A binder for this site has to cover exposed nonpolar side chains while also accommodating the polar groups and loop backbone that lie among them. The site belongs to a cytochrome c domain-containing protein from a Flavobacteriales bacterium, and the binder was a helical miniprotein of 63 residues that faced it with its second and third helices.

Target sequence: MIRTILLLGAFVVLLSLDRAGEPWTAPPEADRMKDPMAGDPKAAVRGAKVFRSLCWTCHGVEGRGDGPNATVLKVKPADLGSGPVQQQTNGALYWKITHGRGEMASYEQVLSREDRWALAHYIRTLAHP

Starting binder sequence: MTTAERWLAAVDRFAERFGDEEDARNLARYNRRMARANAGTKRGELQFRFFQAISDWYARERQ

This is the structural model for those sequences.
Amino acid sequence: MIRTILLLGAFVVLLSLDRAGEPWTAPPEADRMKDPMAGDPKAAVRGAKVFRSLCWTCHGVEGRGDGPNATVLKVKPADLGSGPVQQQTNGALYWKITHGRGEMASYEQVLSREDRWALAHYIRTLAHP
Amino acid sequence: MTTAERWLAAVDRFAERFGDEEDARNLARYNRRMARANAGTKRGELQFRFFQAISDWYARERQ
Repeated sequence: MIRTILLLGAFVVLLSLDRAGEPWTAPPEADRMKDPMAGDPKAAVRGAKVFRSLCWTCHGVEGRGDGPNATVLKVKPADLGSGPVQQQTNGALYWKITHGRGEMASYEQVLSREDRWALAHYIRTLAHP
Repeated sequence: MTTAERWLAAVDRFAERFGDEEDARNLARYNRRMARANAGTKRGELQFRFFQAISDWYARERQ
């Protein structure tokens, strides 16, 4: 029984290490965050203003990853209108904007909580088939 | 000068030139916050290069 518990513990650690090379995935609790702007018809408009001021420089005007700064990045920015991005919850998008990873900075100390949620709403408007 | 001081000075020059536009005022505000939070880090060095490139873009496109 002790060996089985140790093997399960090692298995969890190995799964975590395997995930270090995976696509950027928010933790599961982000999916359960309460969106304070849910149902707010102005949320996407607010997000557009933030995006147009700050985010387009890498992500491009339509979020395709083709902004003027994209050419100096080691990793091309994701296409924000793509299926993999659009399948994420608003909580997951908010979490990623909050914490950043790699060349995508954390905006926790730069953008208000409301602006970060509003960006998630704006990103929905960038969806393309 | 420190990285933070150079970054903040660059933002001040940018805001003087382009601050009549709301988007430019917002960008300046965000960059002041980034300079204070991230200057001296590798992420902050990259963010400052992004700001410099966008400032140059404004100078070309907003002549």

Every structure described here was predicted, and every verdict on binding was computed from those structures rather than measured. A script chose the replacements, all of them in the binder, and each design was compared with its parent, the best design up to that point.

## Design 1: Arg43→Asn

Arg43, on the binder's third helix, rested against the target's Ala105. Its replacement with asparagine was favored by the calculation, and this design became the parent.

Asn43 only grazed the target's Gly102 and Ala105, but the binder's Gln47 gained a hydrogen bond to the backbone of target Glu103. The shorter side chain may have let the helix settle more comfortably against this loop, outweighing lost contacts with the target's Cys58 and Trp56.

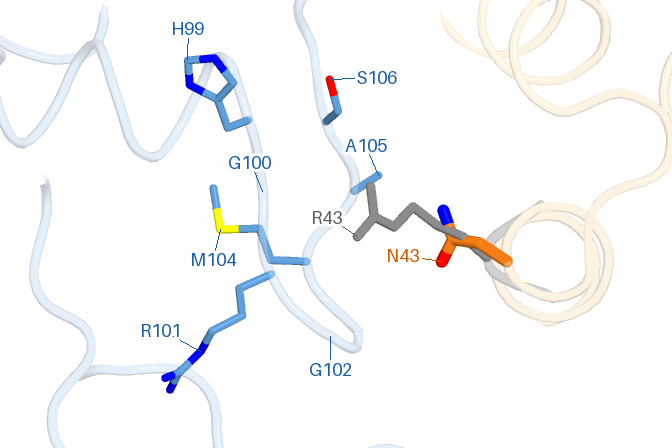
Arg43→Asn near the target's Gly102 and Ala105, with the old side chain in gray, the new one in orange and target residues in blue. Only one of the repeated predictions is pictured each time, with dashes for its possible hydrogen bonds; the text goes by what most predictions agree on, which may be fewer bonds.

## Design 2: Met34→Phe

On the second helix, the binder's Met34 lay against target Val110. With phenylalanine there, the modelled interaction got much weaker, and the parent was kept.

The ring reached the target's Ala105 and Tyr107 as well as Val110, while binder Gln47 lost its hydrogen bond to the target backbone. A rigid ring probably crowded a loop that flexible methionine could accommodate. Touching more of a target does not guarantee a better fit.

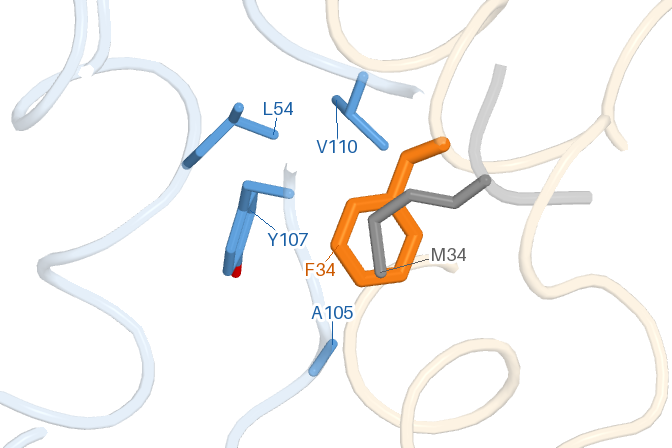
Met34→Phe among the target's Leu54, Ala105, Tyr107 and Val110.

## Design 3: Asn38→Tyr and Ala53→Asn

The binder's Asn38 had no consistent contact with the target, and its Ala53 only brushed target Asn69. Carrying tyrosine and asparagine at these respective positions, the design outperformed its parent in silico, and both replacements were carried forward.

Tyr38 formed a hydrogen bond to the backbone of target Ser106, and Asn53 formed one to target Asn69. The binder's Asn43 also bonded to the backbone of target Gly102, and its Phe50 regained contact with target Cys58. Giving underused positions polar partners plausibly explained the gain, though neither replacement was tested alone.

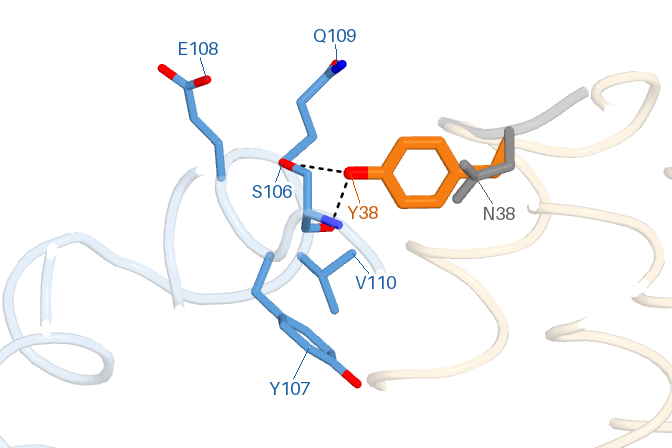
Asn38→Tyr beside the target loop from Ser106 to Val110.

## Design 4: Asn26→Thr

Threonine replaced the binder's Asn26, which had made only glancing contact with target Ser53. The calculation disfavored this design, so asparagine stayed.

Thr26 sat more closely against Ser53, and the hydrogen bond from binder Asp23 to that serine disappeared. Threonine branches at its beta carbon, next to the backbone, and may have fitted this stretch of helix poorly.

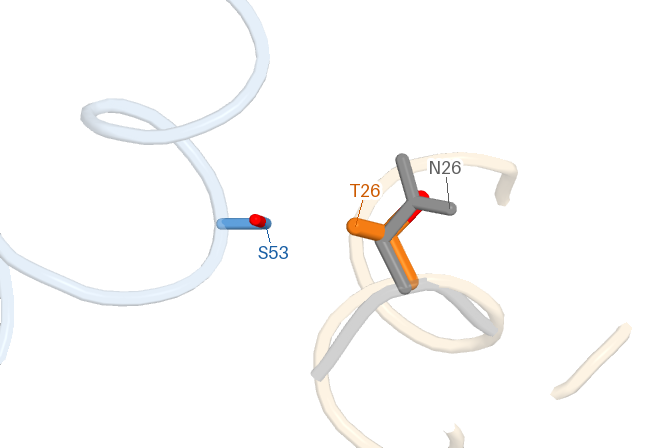
Asn26→Thr next to the target's Ser53.

## Design 5: Glu22→Trp and Tyr30→Ala

In the parent, binder Glu22 formed salt bridges with the target's Lys49 and Arg52, while binder Tyr30 spread across the target's Val50, Ser53, Leu54, Val110 and Leu111. The design with tryptophan at 22 and alanine at 30 underperformed in silico and was set aside.

Trp22 leaned on Arg52 with no charge to pair, and Ala30 reached only Leu54. New contacts elsewhere, including binder Tyr58 with target Trp56, did not compensate. The cost could have come from the lost salt bridges, the uncovered nonpolar patch or both.

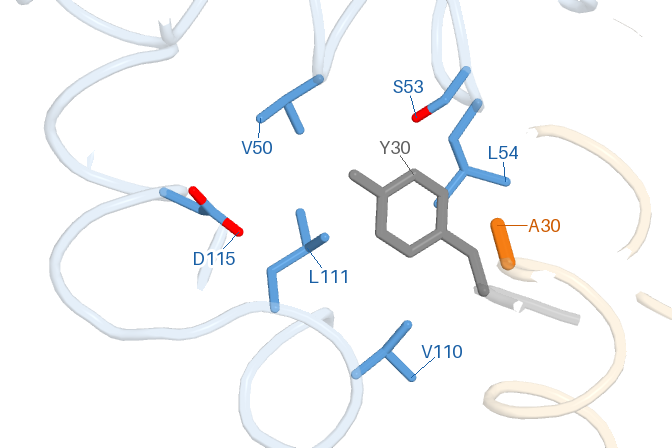
Tyr30→Ala facing the target's Val50, Leu54, Val110 and Leu111.

## Design 6: Tyr30→Lys

The binder's Tyr30, covering that same largely nonpolar patch, was next exchanged for lysine. This was predicted to be severely damaging, and the parent stood.

Lys30 still touched the target's Ser53, Leu54 and Leu111 but missed Val50 and Val110, and binder Ala37 lost contact with target Gln109. Lysine's carbon chain can lie along a greasy surface, but its charged tip is costly to withdraw from water, which was the likely problem here.

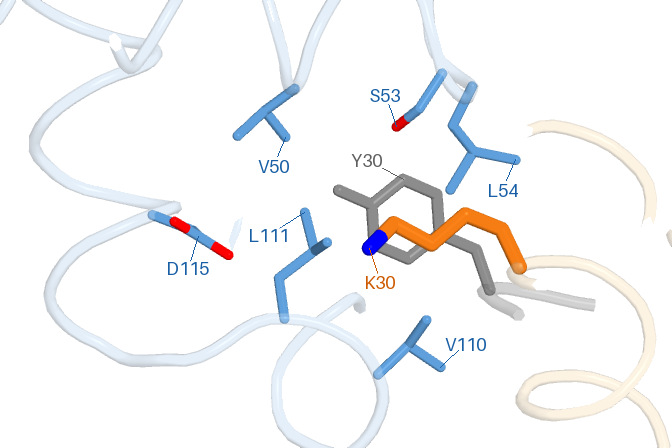
Tyr30→Lys with the target's Ser53, Leu54, Val110 and Leu111.

## Design 7: Leu46→Val and Phe50→Tyr

Binder Leu46 touched target Glu103. Binder Phe50 nestled among the target's Cys58, Asn69, Val72 and Leu73, with its backbone hydrogen-bonded to Asn69. Replacing them with valine and tyrosine left the modelled interaction about as strong as before, and neither replacement was kept.

Val46 no longer reached the target reliably. Tyr50 gave up Cys58 but met Glu103 and formed a hydrogen bond to it. A gain may have offset a loss, or both changes may have mattered little.

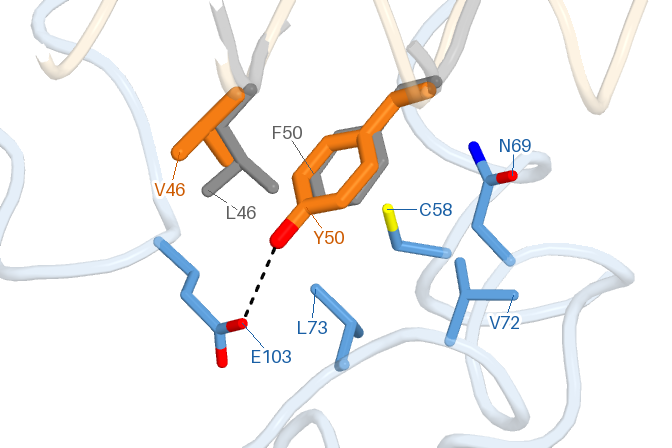
Phe50→Tyr and Leu46→Val near the target's Asn69, Val72, Leu73 and Glu103.

## Design 8: Ile54→Leu

The binder's Ile54, seated against the target's Thr57, Pro68 and Asn69, was changed to its isomer leucine. The design was strongly disfavored by the calculation and was dropped.

The new side chain touched the same target residues, so its own contacts did not explain the result. Farther away, binder Leu27 lost target Leu54, and binder Tyr30 lost target Val50. Moving the branch point outward by one carbon may have shifted how the whole binder sat.

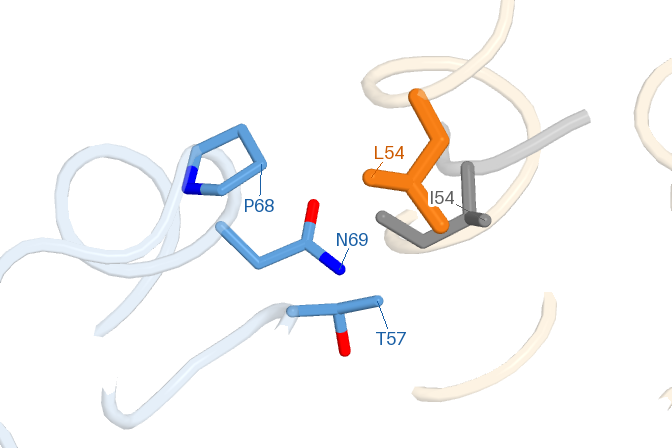
Ile54→Leu against the target's Thr57, Pro68 and Asn69.

## Design 9: Leu27→Ile

The opposite exchange was made at binder Leu27, which rested on target Leu54. The isoleucine design underperformed by a wide margin in silico, so leucine remained.

Ile27 contacted target Ser53 in place of Leu54, and binder Tyr30 lost the target's Val50 and Val110. This position seemed to need leucine's shape to reach its partner without disturbing its neighbors. Equal size and similar hydrophobicity did not make the isomers interchangeable.

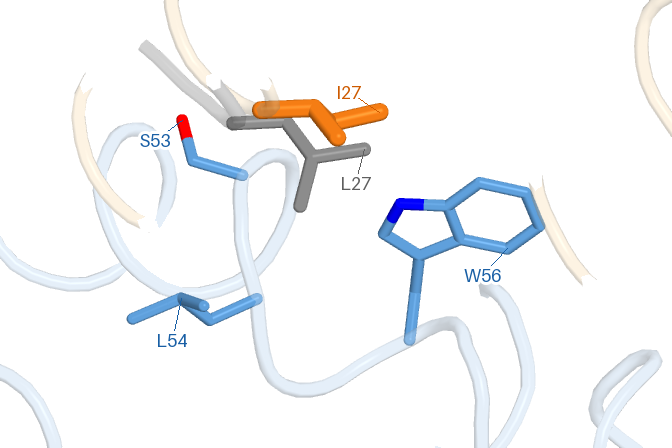
Leu27→Ile beside the target's Ser53, Leu54 and Trp56.

## Design 10: Trp57→Val

Binder Trp57 lay against the target's Trp56 and Pro68. Trimming it to valine was predicted to be tolerated, with no advantage to displace the parent.

Val57 retained Pro68, while the binder's Ile54 picked up contact with Trp56. The large indole ring was apparently dispensable, perhaps because a neighbor could partly cover for it.

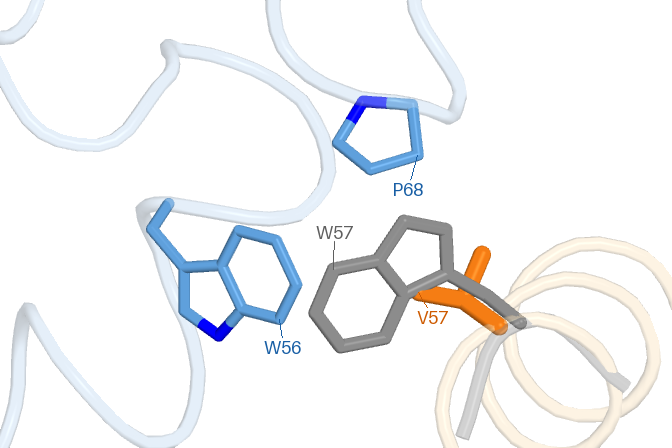
Trp57→Val by the target's Trp56 and Pro68.

## Design 11: Tyr30→Leu and Ile54→Ser

This design altered both contact helices: binder Tyr30, over the patch around target Leu54, and binder Ile54, against the target's Thr57, Pro68 and Asn69. The modelled interaction became far weaker, and the pair was discarded.

Leu30 held on to the target's Leu54, Val110 and Leu111. Ser54 scarcely reached Thr57, and binder Trp57 lost target Pro68. Reduced nonpolar contact was a likely cause, but this design alone could not assign it to either position.

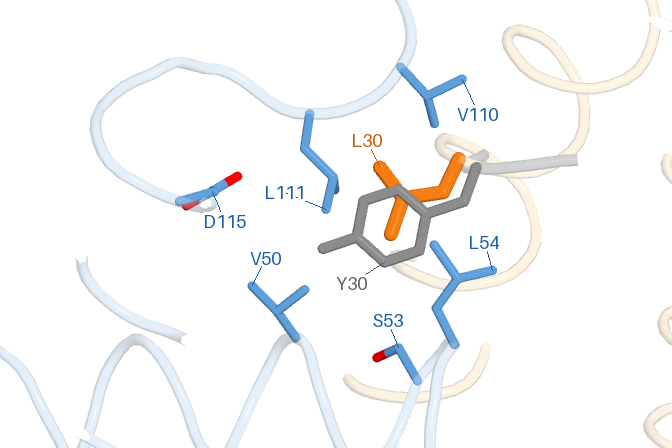
Tyr30→Leu, from the paired replacement, near the target's Val50, Leu54, Val110 and Leu111.

## Design 12: Tyr30→Leu

Here leucine was the sole replacement, taking over from the binder tyrosine that spanned the target's Val50, Ser53, Leu54, Val110 and Leu111. The design performed on a par with its parent in silico and was not carried forward.

Leu30 again covered Leu54, Val110 and Leu111, which appeared to be enough. That pointed to Ile54→Ser as the damaging part of the previous design. The hydrogen bond from binder Asp23 to target Ser53 vanished here too, as it had in several disfavored designs, so its loss alone was unlikely to explain them.

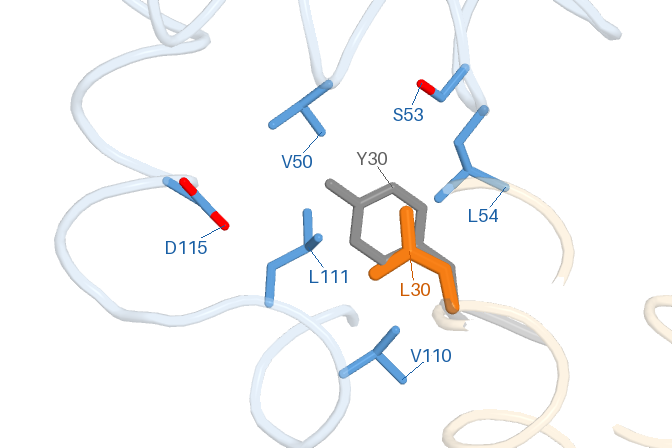
Tyr30→Leu as a single replacement, opposite the target's Leu54, Val110 and Leu111.

## Design 13: Phe50→Leu

The ring of binder Phe50 sat among the target's Cys58, Asn69, Val72 and Leu73. Leucine in its place was predicted to be advantageous, and this design became the new parent.

Leu50 let go of Cys58 but preserved the other contacts, including the hydrogen bond from its backbone to Asn69. Around it, binder Leu46 reached target Leu73, and binder Asn53 reached target Val72. A nonpolar side chain smaller than phenylalanine or tyrosine probably let the helix lie closer to this loop.

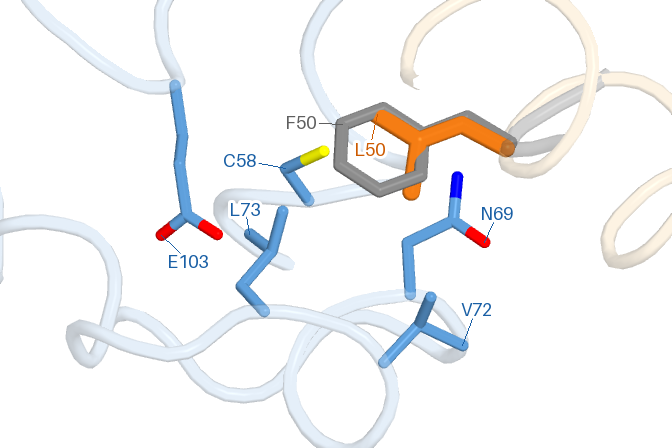
Phe50→Leu among the target's Cys58, Asn69, Val72 and Leu73.

## Design 14: Tyr58→Phe

Binder Tyr58 made only marginal contact with target Trp56. Removing its hydroxyl group was neither favored nor disfavored by the calculation, and tyrosine was retained.

Phe58 settled against Trp56, while binder Tyr30 lost target Val50. The hydroxyl seemed to contribute little, and closer contact between the rings brought no net benefit.

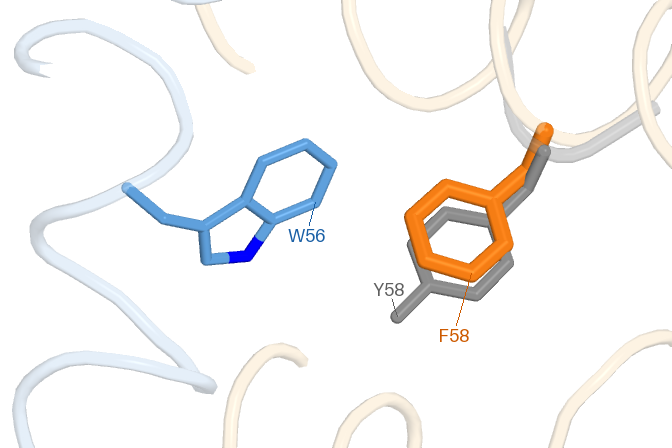
Tyr58→Phe alongside the target's Trp56.

## Design 15: Asp23→Asn

The binder's Asp23 formed a salt bridge with target Arg52 and a hydrogen bond with target Ser53. With uncharged asparagine, the modelled interaction held steady, and the parent was unchanged.

Asn23 lost the salt bridge but touched both residues and kept the hydrogen bond. The charge pair may have been worth little because water competes well for charged groups at the edge of an interface.

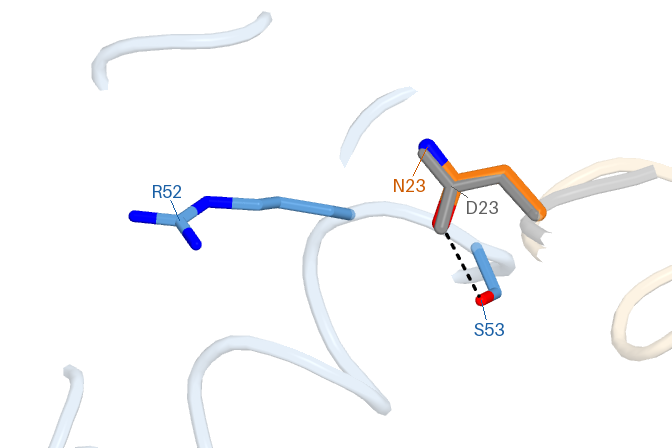
Asp23→Asn near the target's Arg52 and Ser53.

## Design 16: Trp57→Tyr

Tyrosine replaced binder Trp57, which still lay against the target's Trp56 and Pro68. In silico the design roughly matched its parent, and it was not adopted.

Tyr57 maintained both contacts. Together with the earlier valine result, this suggested that the position accepted side chains of quite different sizes, each offering some nonpolar surface to Pro68.

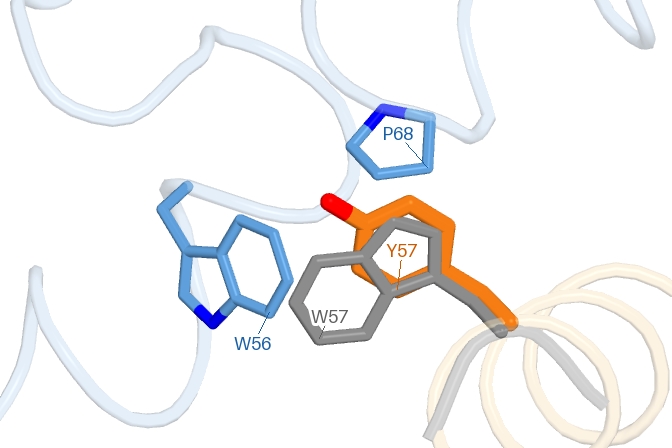
Trp57→Tyr with the target's Trp56 and Pro68.

## Design 17: Arg49→Met and Ile54→Val

Binder Arg49 leaned on target Val72, and binder Ile54 on the target's Thr57, Pro68 and Asn69. Methionine and valine at these positions were predicted to be tolerated together, leaving the parent in place.

Met49 kept Val72, although the binder's Leu50 and Asn53 lost it, and Val54 touched only Thr57. Valine shares isoleucine's beta branch, which leucine and serine lack, so nonpolar bulk close to the backbone may have been what position 54 required. Compensation by Met49 could not be excluded.

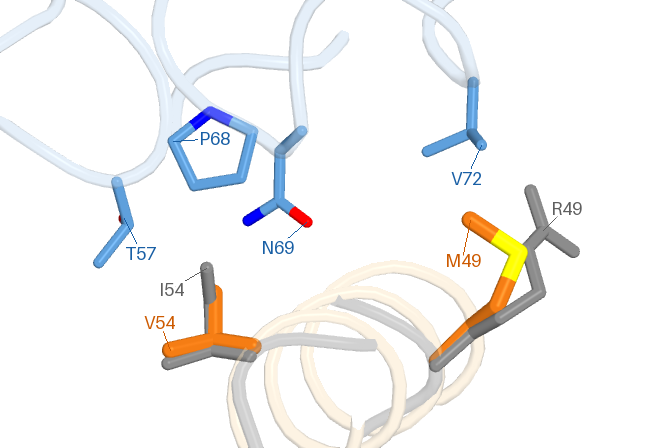
Ile54→Val and Arg49→Met facing the target's Thr57, Pro68, Asn69 and Val72.

## Design 18: Arg33→Lys

The binder's Arg33 lay along target Val110 and donated a hydrogen bond to its backbone. The calculation was essentially indifferent to lysine here, and arginine stayed.

Lys33 kept the contact without the hydrogen bond, and binder Asn26 lost a hydrogen bond to target Ser53. Neither bond appeared to be essential.

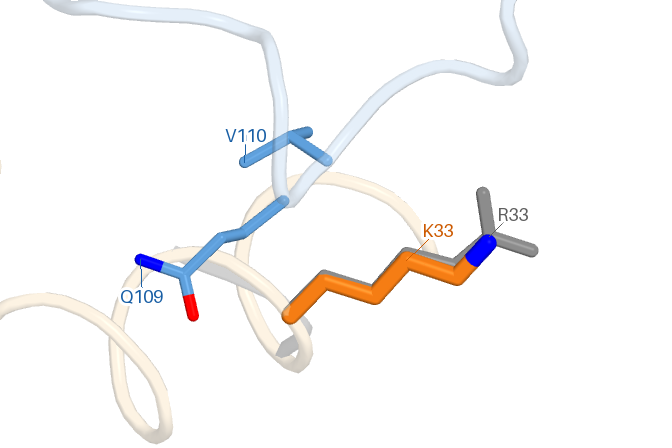
Arg33→Lys beside the target's Gln109 and Val110.

## Design 19: Glu22→Gln

In the current parent, binder Glu22 only skimmed target Arg52. Changing it to glutamine made no appreciable difference to the modelled interaction, and the replacement was not kept.

Gln22 had no lasting contact with the target, consistent with a peripheral position whose charge mattered little in this parent.

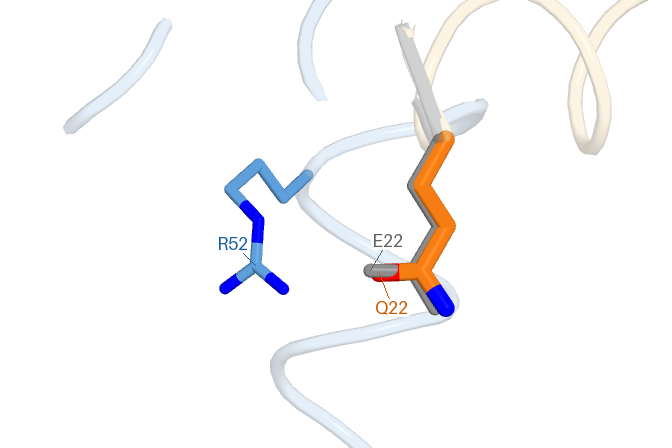
Glu22→Gln near the target's Arg52.

## The best design and what the predictions favor

Design 13 was the best of the series and far outperformed the starting binder in silico. It carried Asn38→Tyr, Arg43→Asn, Phe50→Leu and Ala53→Asn, and its interface was predicted with confidence.

Its sequence: MTTAERWLAAVDRFAERFGDEEDARNLARYNRRMARAYAGTKNGELQFRLFQNISDWYARERQ

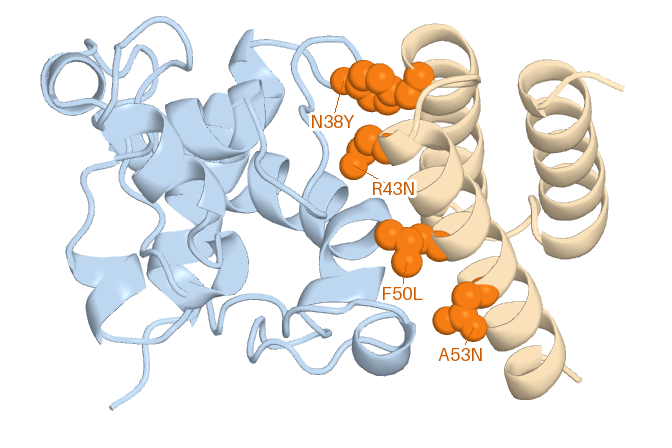
The whole final complex, with the target in pale blue, the binder in pale orange and the side chains that differ from the start as orange spheres.

The predictions favor a binder that covers two areas of this target with nonpolar side chains of well-matched shape. Over the target's Leu54, Val110 and Leu111, the binder's second helix does best with leucine at 27, tyrosine or leucine at 30, and flexible methionine at 34. Over the target's Thr57 and the stretch from Pro68 to Leu73, the third helix does best with leucine at 50 and a nonpolar, beta-branched residue at 54, either isoleucine or possibly valine.

Around these areas, the predictions favor uncharged polar side chains that can hydrogen-bond to the target's loops. Binder Asn43 and Gln47 meet the backbone of target Gly102 and Glu103, while binder Tyr38 and Asn53, favored as a pair, meet the backbone of target Ser106 and the target's Asn69. Binder positions 22, 23, 33 and 58 accept conservative replacements, and 57 accepts a wider range of sizes.

The changes that the calculation argues against in the binder are lysine's charge at 30, a rigid ring at 34, beta branching at 26 or 27, and leucine or serine at 54. At the positions that carry this interface, even an exchange of isomers can make the modelled interaction much weaker.